# Side-chain recognition between a nanobody and a WbqC family protein

The target is a WbqC family protein from Bacteroidota: MEYNFLFQKKEITMKTIIHPTYFPNIEFFSNLLKSKNLIFEINDFYQKQTYRNRASIYGSNGKLKLIIPVSFSSSKKEKLKDIRICNNSNWQKNHLKSIQIAYRSSPYFEFFEDYFIEIFEEKEEFLIDITIKSIAIIFNIIEKDLKFKFTSDYQDNYNSDSDFRNLSIRNRRAKKNLIKPYSQVFETEHGFISNLSVIDLIFNEGLNSVNYFNKTNT

The binder starts as this nanobody, numbered sequentially along its chain: EVQLVESGGGLVQAGGSLRLSCAASGFTLSDYNNYWYRQAPGKEREWVAAIQSNGKTAYADSVKGRFTISRDNSKNTVYLQMNSLKPEDTAVYYCNVSIRLNLFTKVSYWGQGTQVTVSS

Every structure here is computed, and every effect comes from comparing predicted complexes rather than from measurement.

## Step 1: Ser98Val

In the starting design, the first reference, Ser98 of CDR3 hydrogen-bonds to the target's Glu143. On the predicted evidence, Ser98Val is a loss for binding. Valine rests against the glutamate but has no hydroxyl to offer its carboxylate, which probably explains the cost. Serine stays.

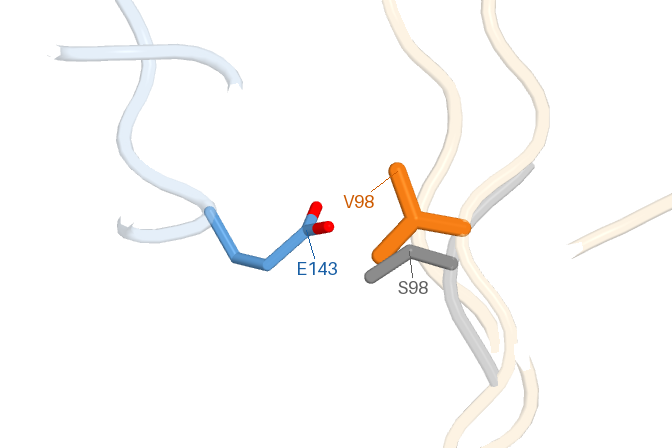
Ser98Val beside Glu143, with the old side chain in gray, the new one in orange and target residues in blue. Only one of the repeated predictions is pictured each time, with dashes for its possible hydrogen bonds; some don't hold up in repeat predictions, and the text doesn't count them.

## Step 2: Tyr35Arg, Tyr59Arg and Ser98Glu

The binder's Tyr35 (CDR1) and Ser98 both hydrogen-bond to target Glu143, and Tyr35 also lies against Leu207. Tyr59 (CDR2) bonds through its backbone to target Tyr108. The predicted consequence is greatly weakened binding, and the set is dropped. No reliable complex emerges. Repulsion between Glu98 and Glu143 is plausible, but cannot be separated from the effects of the arginines.

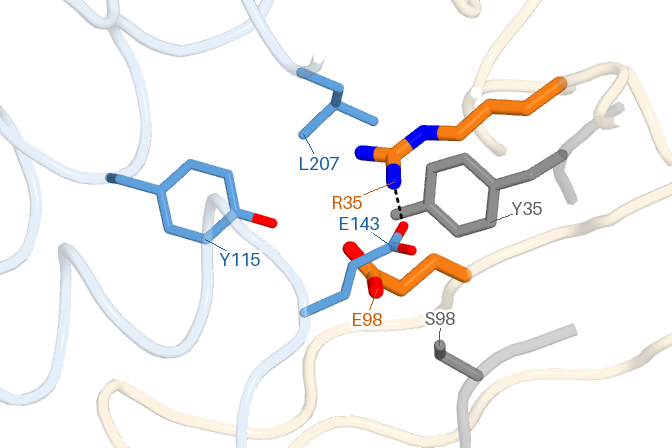
Tyr35Arg and Ser98Glu with target residues Tyr115, Glu143 and Leu207.

## Step 3: Lys106Arg

Lys106 in CDR3 lies along target Glu143 and Lys144, forming a salt bridge and a hydrogen bond with Glu143, while its backbone bonds to Asp145. Lys106Arg is expected to improve binding and enters the reference. Arginine keeps the packing and the Asp145 bond but loses both polar links to Glu143. Elsewhere, binder Lys56 gains a hydrogen bond to the backbone of target Glu110. These contacts do not clearly explain the gain.

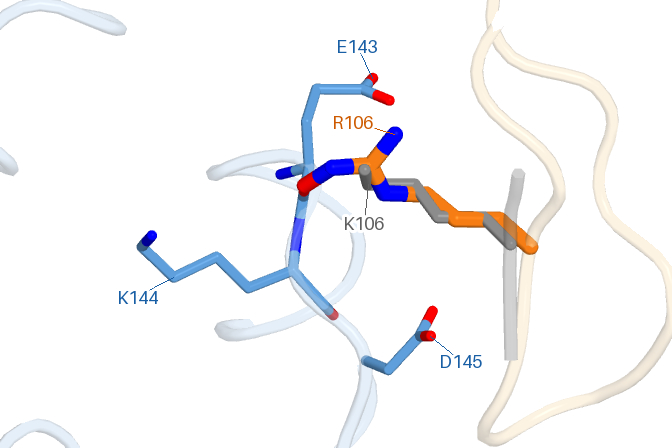
Lys106Arg with target residues Glu143, Lys144 and Asp145.

## Step 4: Ser98Ala

In the current reference, binder Ser98 only grazes target Glu143. Introducing Ser98Ala lowers the predicted affinity, so serine remains. Alanine makes equally marginal contact, leaving the cause unclear. Taken with valine, it suggests that a hydroxyl suits this acidic neighborhood even without a steady hydrogen bond.

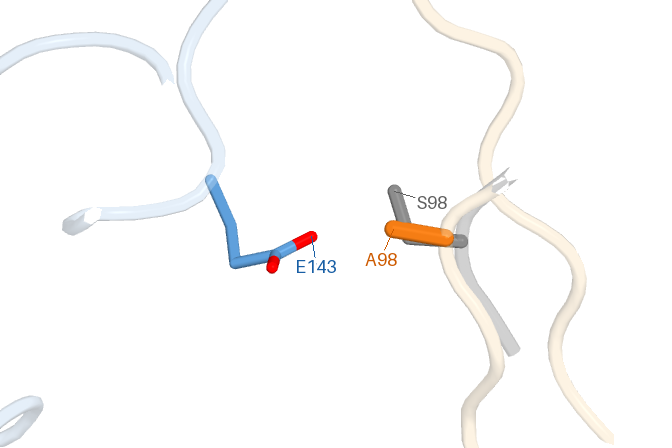
Ser98Ala beside target Glu143.

## Step 5: Tyr32His, Thr57Ile and Phe104Tyr

Tyr32 (CDR1) makes no lasting contact, and Thr57 (CDR2) merely brushes target Phe111. Phe104 (CDR3) sits against the target's hydrophobic Ile132, Ala136, Leu146 and Phe148, sharing a main-chain hydrogen bond with Leu146. Given these mutations, the binder is predicted to bind better, and all three are adopted. Each new residue repeats its predecessor's contacts, while binder Asn54 gains a hydrogen bond to target Asp114. The benefit may be indirect and cannot be assigned to one mutation.

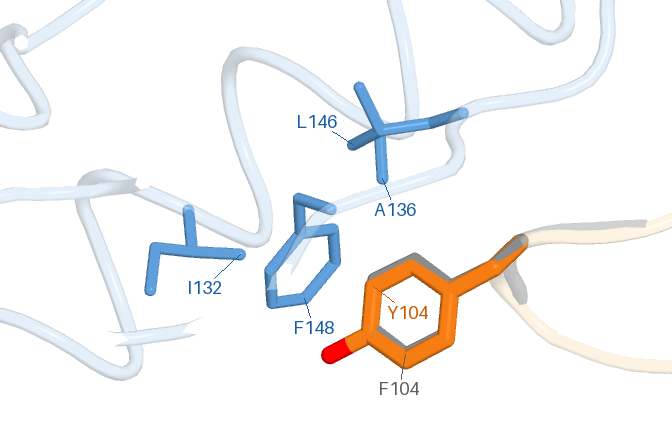
Phe104Tyr with target residues Ile132, Ala136, Leu146 and Phe148.

## Step 6: Gln52Lys, Arg100Lys, Tyr104Phe and Thr105Leu

Gln52 (CDR2) leans on target Phe111 and bonds to its backbone. In CDR3, Arg100 pairs with target Glu118 and touches Asn140, Tyr104 covers the hydrophobic patch, and Thr105 hardly reaches Asp145. Predicted affinity improves, making this the reference.

Lys52 keeps the glutamine's contacts and forms a salt bridge with target Asp114, which binder Lys56 gives up. Leu105 packs against target Asp145 and Lys147, and the backbone of binder Leu103 bonds to Asn140. Phe104 matches tyrosine's contacts, while Lys100 largely disengages. The new charge pair and added packing may outweigh the lost bridges, though no mutation is isolated.

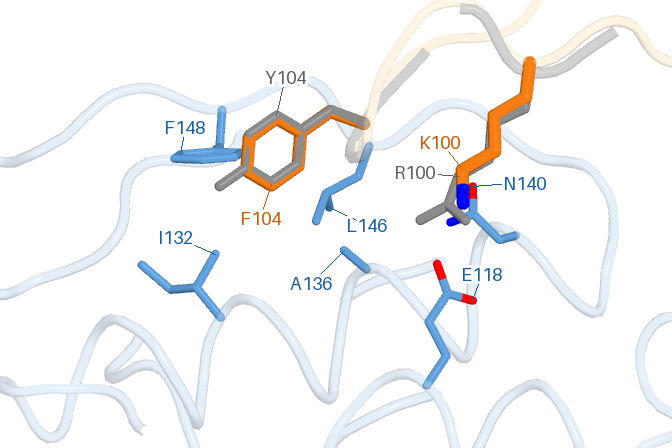
Tyr104Phe and Arg100Lys with target residues Glu118, Ile132, Ala136, Asn140, Leu146 and Phe148.

## Step 7: Lys52Arg

Binder Lys52 engages both Phe111 and Asp114 on the target. In the models, Lys52Arg makes essentially no difference to binding, and lysine is retained. Arginine preserves these contacts and adds target Tyr115, while binder Lys56 reaches Phe111 and Asp114. Either long, positive side chain appears adequate, and extra contacts need not bring a benefit.

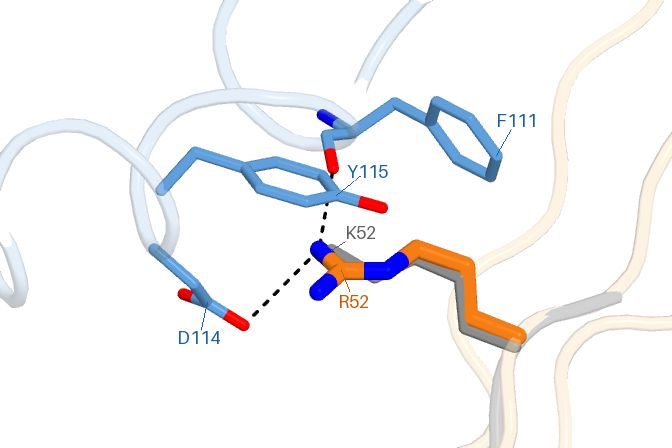
Lys52Arg with target residues Phe111, Asp114 and Tyr115.

## Step 8: Lys52Phe, Ala58Tyr and Tyr59Phe

In CDR2, Lys52 pairs with target Asp114, Ala58 fits against Tyr108 and Phe111, and the Tyr59 backbone bonds to Tyr108. The predicted consequence is much weaker binding, so the reference stands. The binder finds no convincing placement. Phenylalanine cannot form the salt bridge, and tyrosine may be too large for the space alanine occupies.

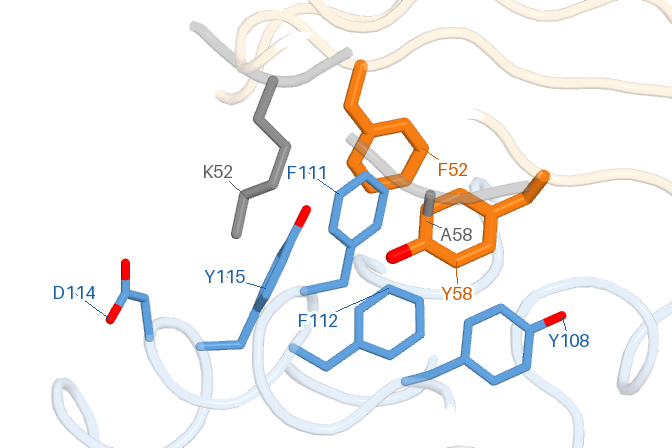
Lys52Phe and Ala58Tyr with target residues Tyr108, Phe111, Phe112, Asp114 and Tyr115.

## Step 9: Ala50Phe, Lys56His and Ile57Val

Also in CDR2, Ala50 rests on target Phe111, Lys56 bonds to the Glu110 backbone, and Ile57 skims Phe111. These mutations are expected to weaken binding sharply and are discarded. Phe50 meets target Phe112 and Leu207 instead, His56 loses steady contact, and Val57 remains peripheral. Binder Ala58 leaves target Tyr108, and framework Arg45 loses its backbone bond to Asn211, suggesting that the added ring may pry the surfaces apart.

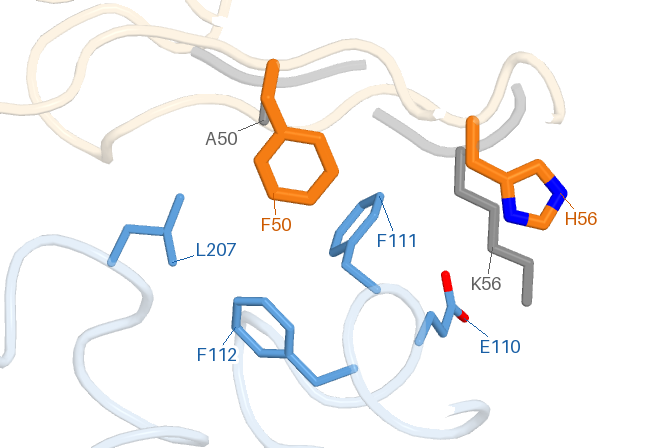
Ala50Phe and Lys56His with target residues Glu110, Phe111, Phe112 and Leu207.

## Step 10: Tyr35Lys, Asn96Asp, Leu105Phe and Arg106Tyr

Binder Tyr35 bonds to target Glu143, which Asn96 (CDR3) just touches. Leu105 lies on target Asp145 and Lys147, and Arg106 now hydrogen-bonds to Asn140 as well as Asp145. Introducing the set decreases predicted affinity, and it is not kept.

Lys35 forms a salt bridge with Glu143, and Phe105 and Tyr106 preserve their predecessors' contacts. Asp96, however, puts a negative charge near Glu143, a likely penalty. Binder Leu103 also loses its Asn140 bond, and Phe104 leaves target Ile132.

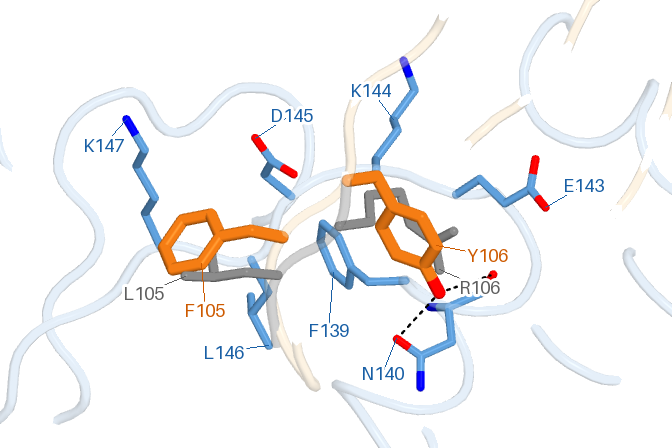
Arg106Tyr and Leu105Phe with target Phe139, Asn140 and residues Glu143 through Lys147.

## Step 11: Ala58Ser, Leu103His and Leu105Val

Binder Ala58 adjoins target Tyr108 and Phe111, Leu103 covers Ala136, and Leu105 lies across Asp145 and Lys147. So altered, the binder is predicted to bind far worse, and the reference holds. No dependable arrangement is found. Making two nonpolar contacts polar while shortening a third may remove too much hydrophobic packing.

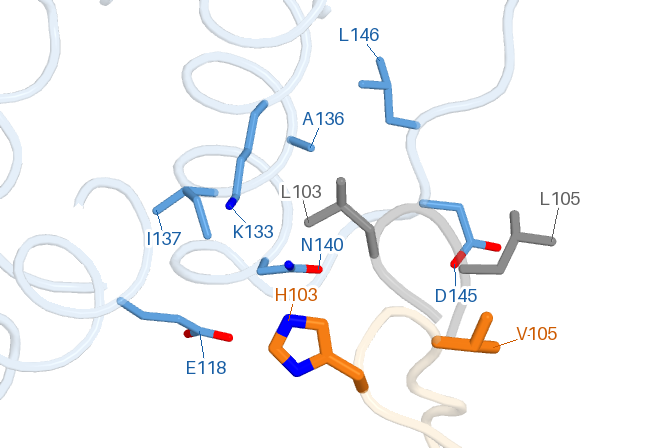
Leu103His and Leu105Val laid onto the earlier design's pose, with target residues including Ala136, Asn140 and Asp145.

## Step 12: Arg106Thr

Binder Arg106 hydrogen-bonds to the side chain and backbone of target Asn140, rests on Glu143, and bonds through its own backbone to Asp145. With Arg106Thr, predicted affinity falls below the reference, so arginine stays. Threonine scarcely reaches Asn140 or Asp145, and neighboring Leu105 loses its packing. Although binder Ser98 and Leu103 each gain a contact, the short side chain seems unable to hold this part of CDR3 in place.

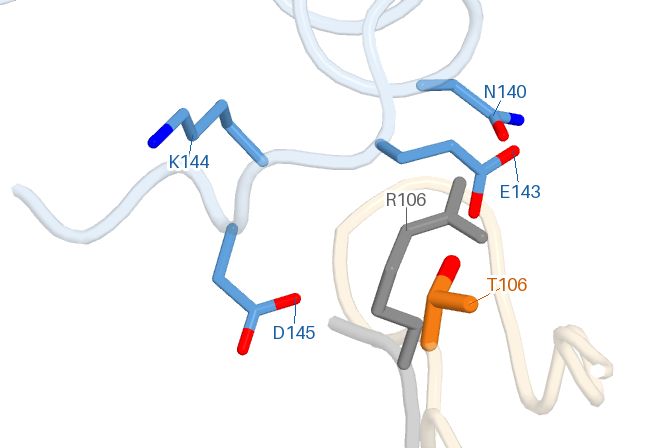
Arg106Thr with target residues Asn140, Glu143, Lys144 and Asp145.

## Step 13: Tyr59Trp

Binder Tyr59 engages target Tyr108 through its backbone. By prediction, Tyr59Trp is about neutral for binding and is not adopted. Tryptophan keeps the same bond, probably because a main-chain contact depends little on which ring is attached.

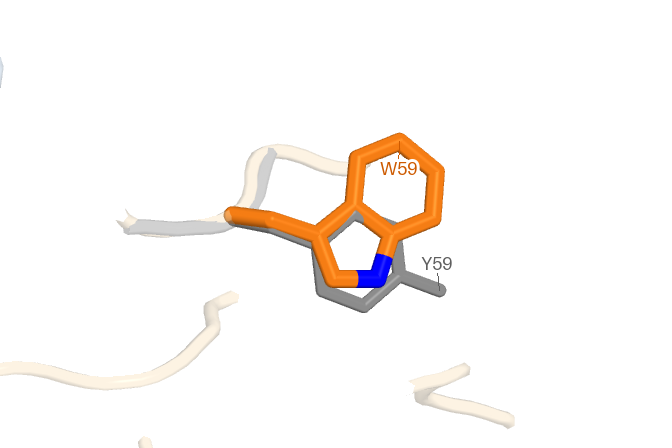
Tyr59Trp, with no target residue close enough to be drawn.

## Step 14: Lys52Leu, Ser98Ala, Lys100Arg and Arg106Lys

Binder Lys52 pairs with target Asp114, and Arg106 bonds to Asn140. Ser98 is at the fringe of Glu143, as Lys100 is of Glu118 and Asn140. The predicted consequence is severely weakened binding, and the set is rejected.

Leu52 retains only packing on target Phe111, and Ala98 stays marginal. Arg100 bonds to Asn140, while Lys106 turns toward Glu143 and Asp145. Binder Leu103 and Phe104 both lose their backbone bonds. The new polar contacts apparently cannot offset these losses, and Ser98Ala is already unfavorable alone.

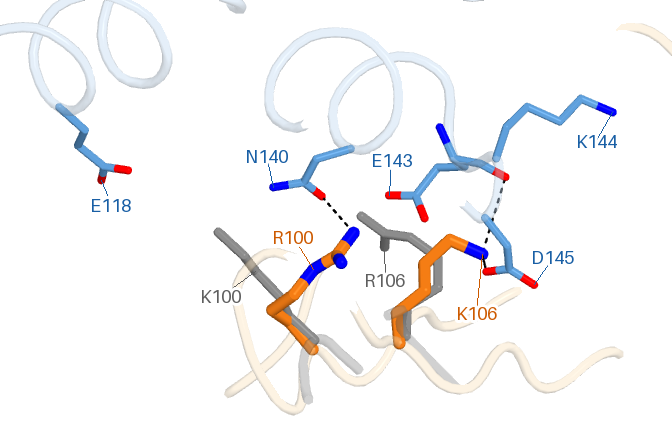
Arg106Lys and Lys100Arg with target residues Glu118, Asn140, Glu143, Lys144 and Asp145.

## Step 15: Tyr35Gly, Ala50Ile, Lys56Tyr and Tyr59Thr

Binder Tyr35 contacts target Glu143 and Leu207, Ala50 touches Phe111, Lys56 bonds to Glu110, and Tyr59 bonds to Tyr108. The mutations are expected to weaken binding and are set aside.

The binder shifts position. Tyr56 settles among target Tyr108, Phe111, Phe112 and Leu207, and Ile50 meets Glu143 and Leu207. Gly35 loses contact, Thr59 lacks the Tyr108 bond, and framework Glu44 releases target Asn214. The new packing seems not to repay the lost anchors.

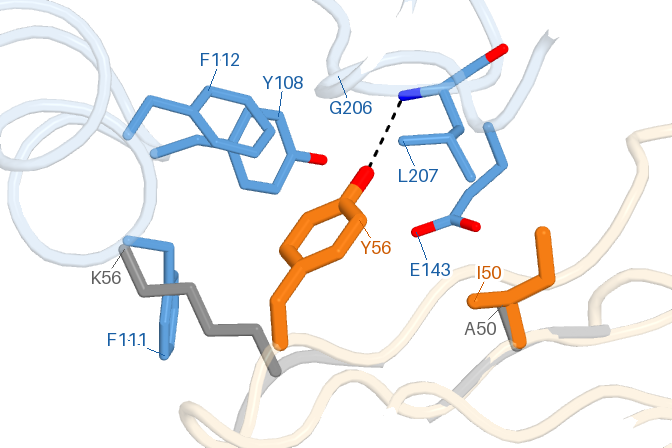
Lys56Tyr and Ala50Ile, with the old binder laid onto the new pose and target residues including Tyr108, Phe111, Glu143 and Leu207.

## Step 16: Tyr35Asn, Ala50Val and Lys100Arg

Binder Tyr35 both bonds and packs at target Glu143, Ala50 abuts Phe111, and Lys100 is barely engaged. Introducing these mutations greatly reduces predicted affinity, and none is kept. Asn35 preserves the hydrogen bond but not the packing, Val50 extends to target Leu207, and Arg100 regains the Glu118 salt bridge. Binder Lys56 and Leu103 lose hydrogen bonds. The missing ring and crowding at position 50 are both plausible causes.

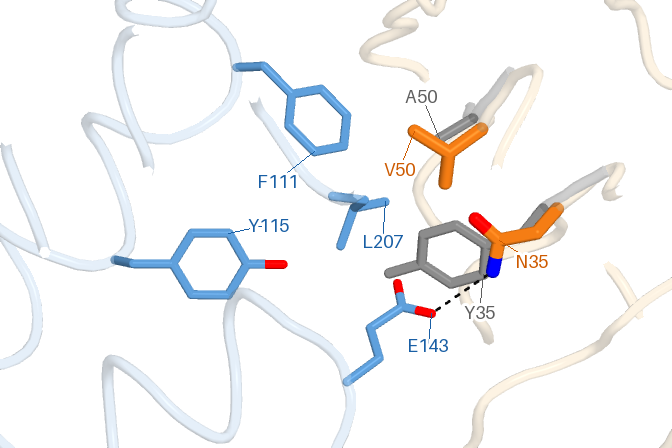
Tyr35Asn and Ala50Val with target residues Phe111, Tyr115, Glu143 and Leu207.

## Step 17: Lys52Tyr, Ile57Val and Asn96Arg

Binder Lys52 holds target Phe111 and Asp114, while Ile57 and Asn96 lightly touch Phe111 and Glu143, respectively. With these mutations the binder is predicted to bind much worse, leaving the reference unchanged. No trustworthy pose results. Losing the charge at position 52 may contribute, as may fitting a long arginine near Glu143.

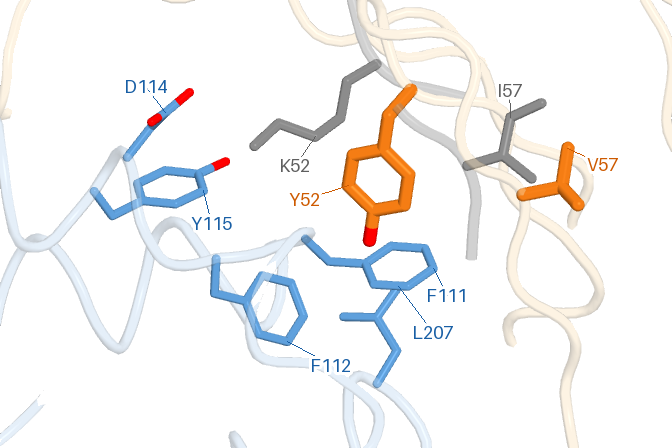
Lys52Tyr and Ile57Val with target residues Phe111, Phe112, Asp114, Tyr115 and Leu207.

## What this target asks of a binder

The best design is the reference from step 6: EVQLVESGGGLVQAGGSLRLSCAASGFTLSDHNNYWYRQAPGKEREWVAAIKSNGKIAYADSVKGRFTISRDNSKNTVYLQMNSLKPEDTAVYYCNVSIKLNLFLRVSYWGQGTQVTVSS

It carries Tyr32His, Gln52Lys, Thr57Ile, Arg100Lys, Thr105Leu and Lys106Arg. Its interface is confidently modelled, and its predicted binding far exceeds that of the starting design.

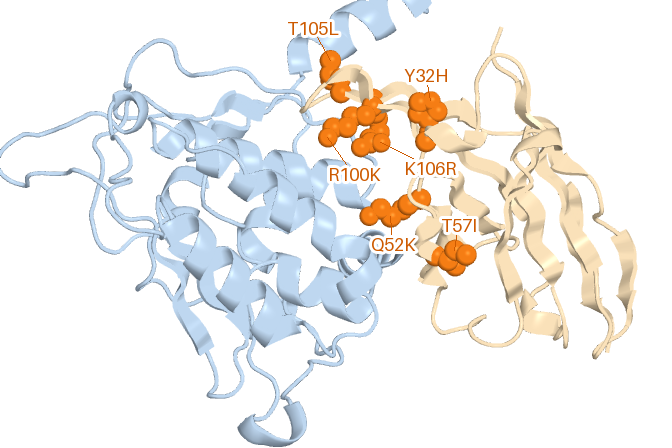
The final complex, with the target in pale blue, the binder in pale orange and side chains that differ from the start as orange spheres.

Around target Tyr108 and Phe111, the predictions favor small alanines at binder positions 50 and 58, with lysine or arginine at 52 to reach Asp114. Framework Glu44, Arg45 and Trp47, never varied, support the interface along target Leu207 to Asn214. At target Glu143, the favored partners are hydroxyl-bearing: binder Tyr35, Tyr37 and Ser98.

In CDR3, the predictions favor phenylalanine or tyrosine at 104 on the hydrophobic patch, leucines on either side, and arginine at 106 to reach target Asn140. Position 59 accepts tyrosine or tryptophan.

Single mutations argue against removing the Ser98 hydroxyl or shortening Arg106 to threonine. Less certainly, since the evidence comes from combined mutations, the predictions advise avoiding bulk at 50 and 58, nonpolar or aromatic residues at 52, loss of the Tyr35 ring, and acidic side chains near target Glu143.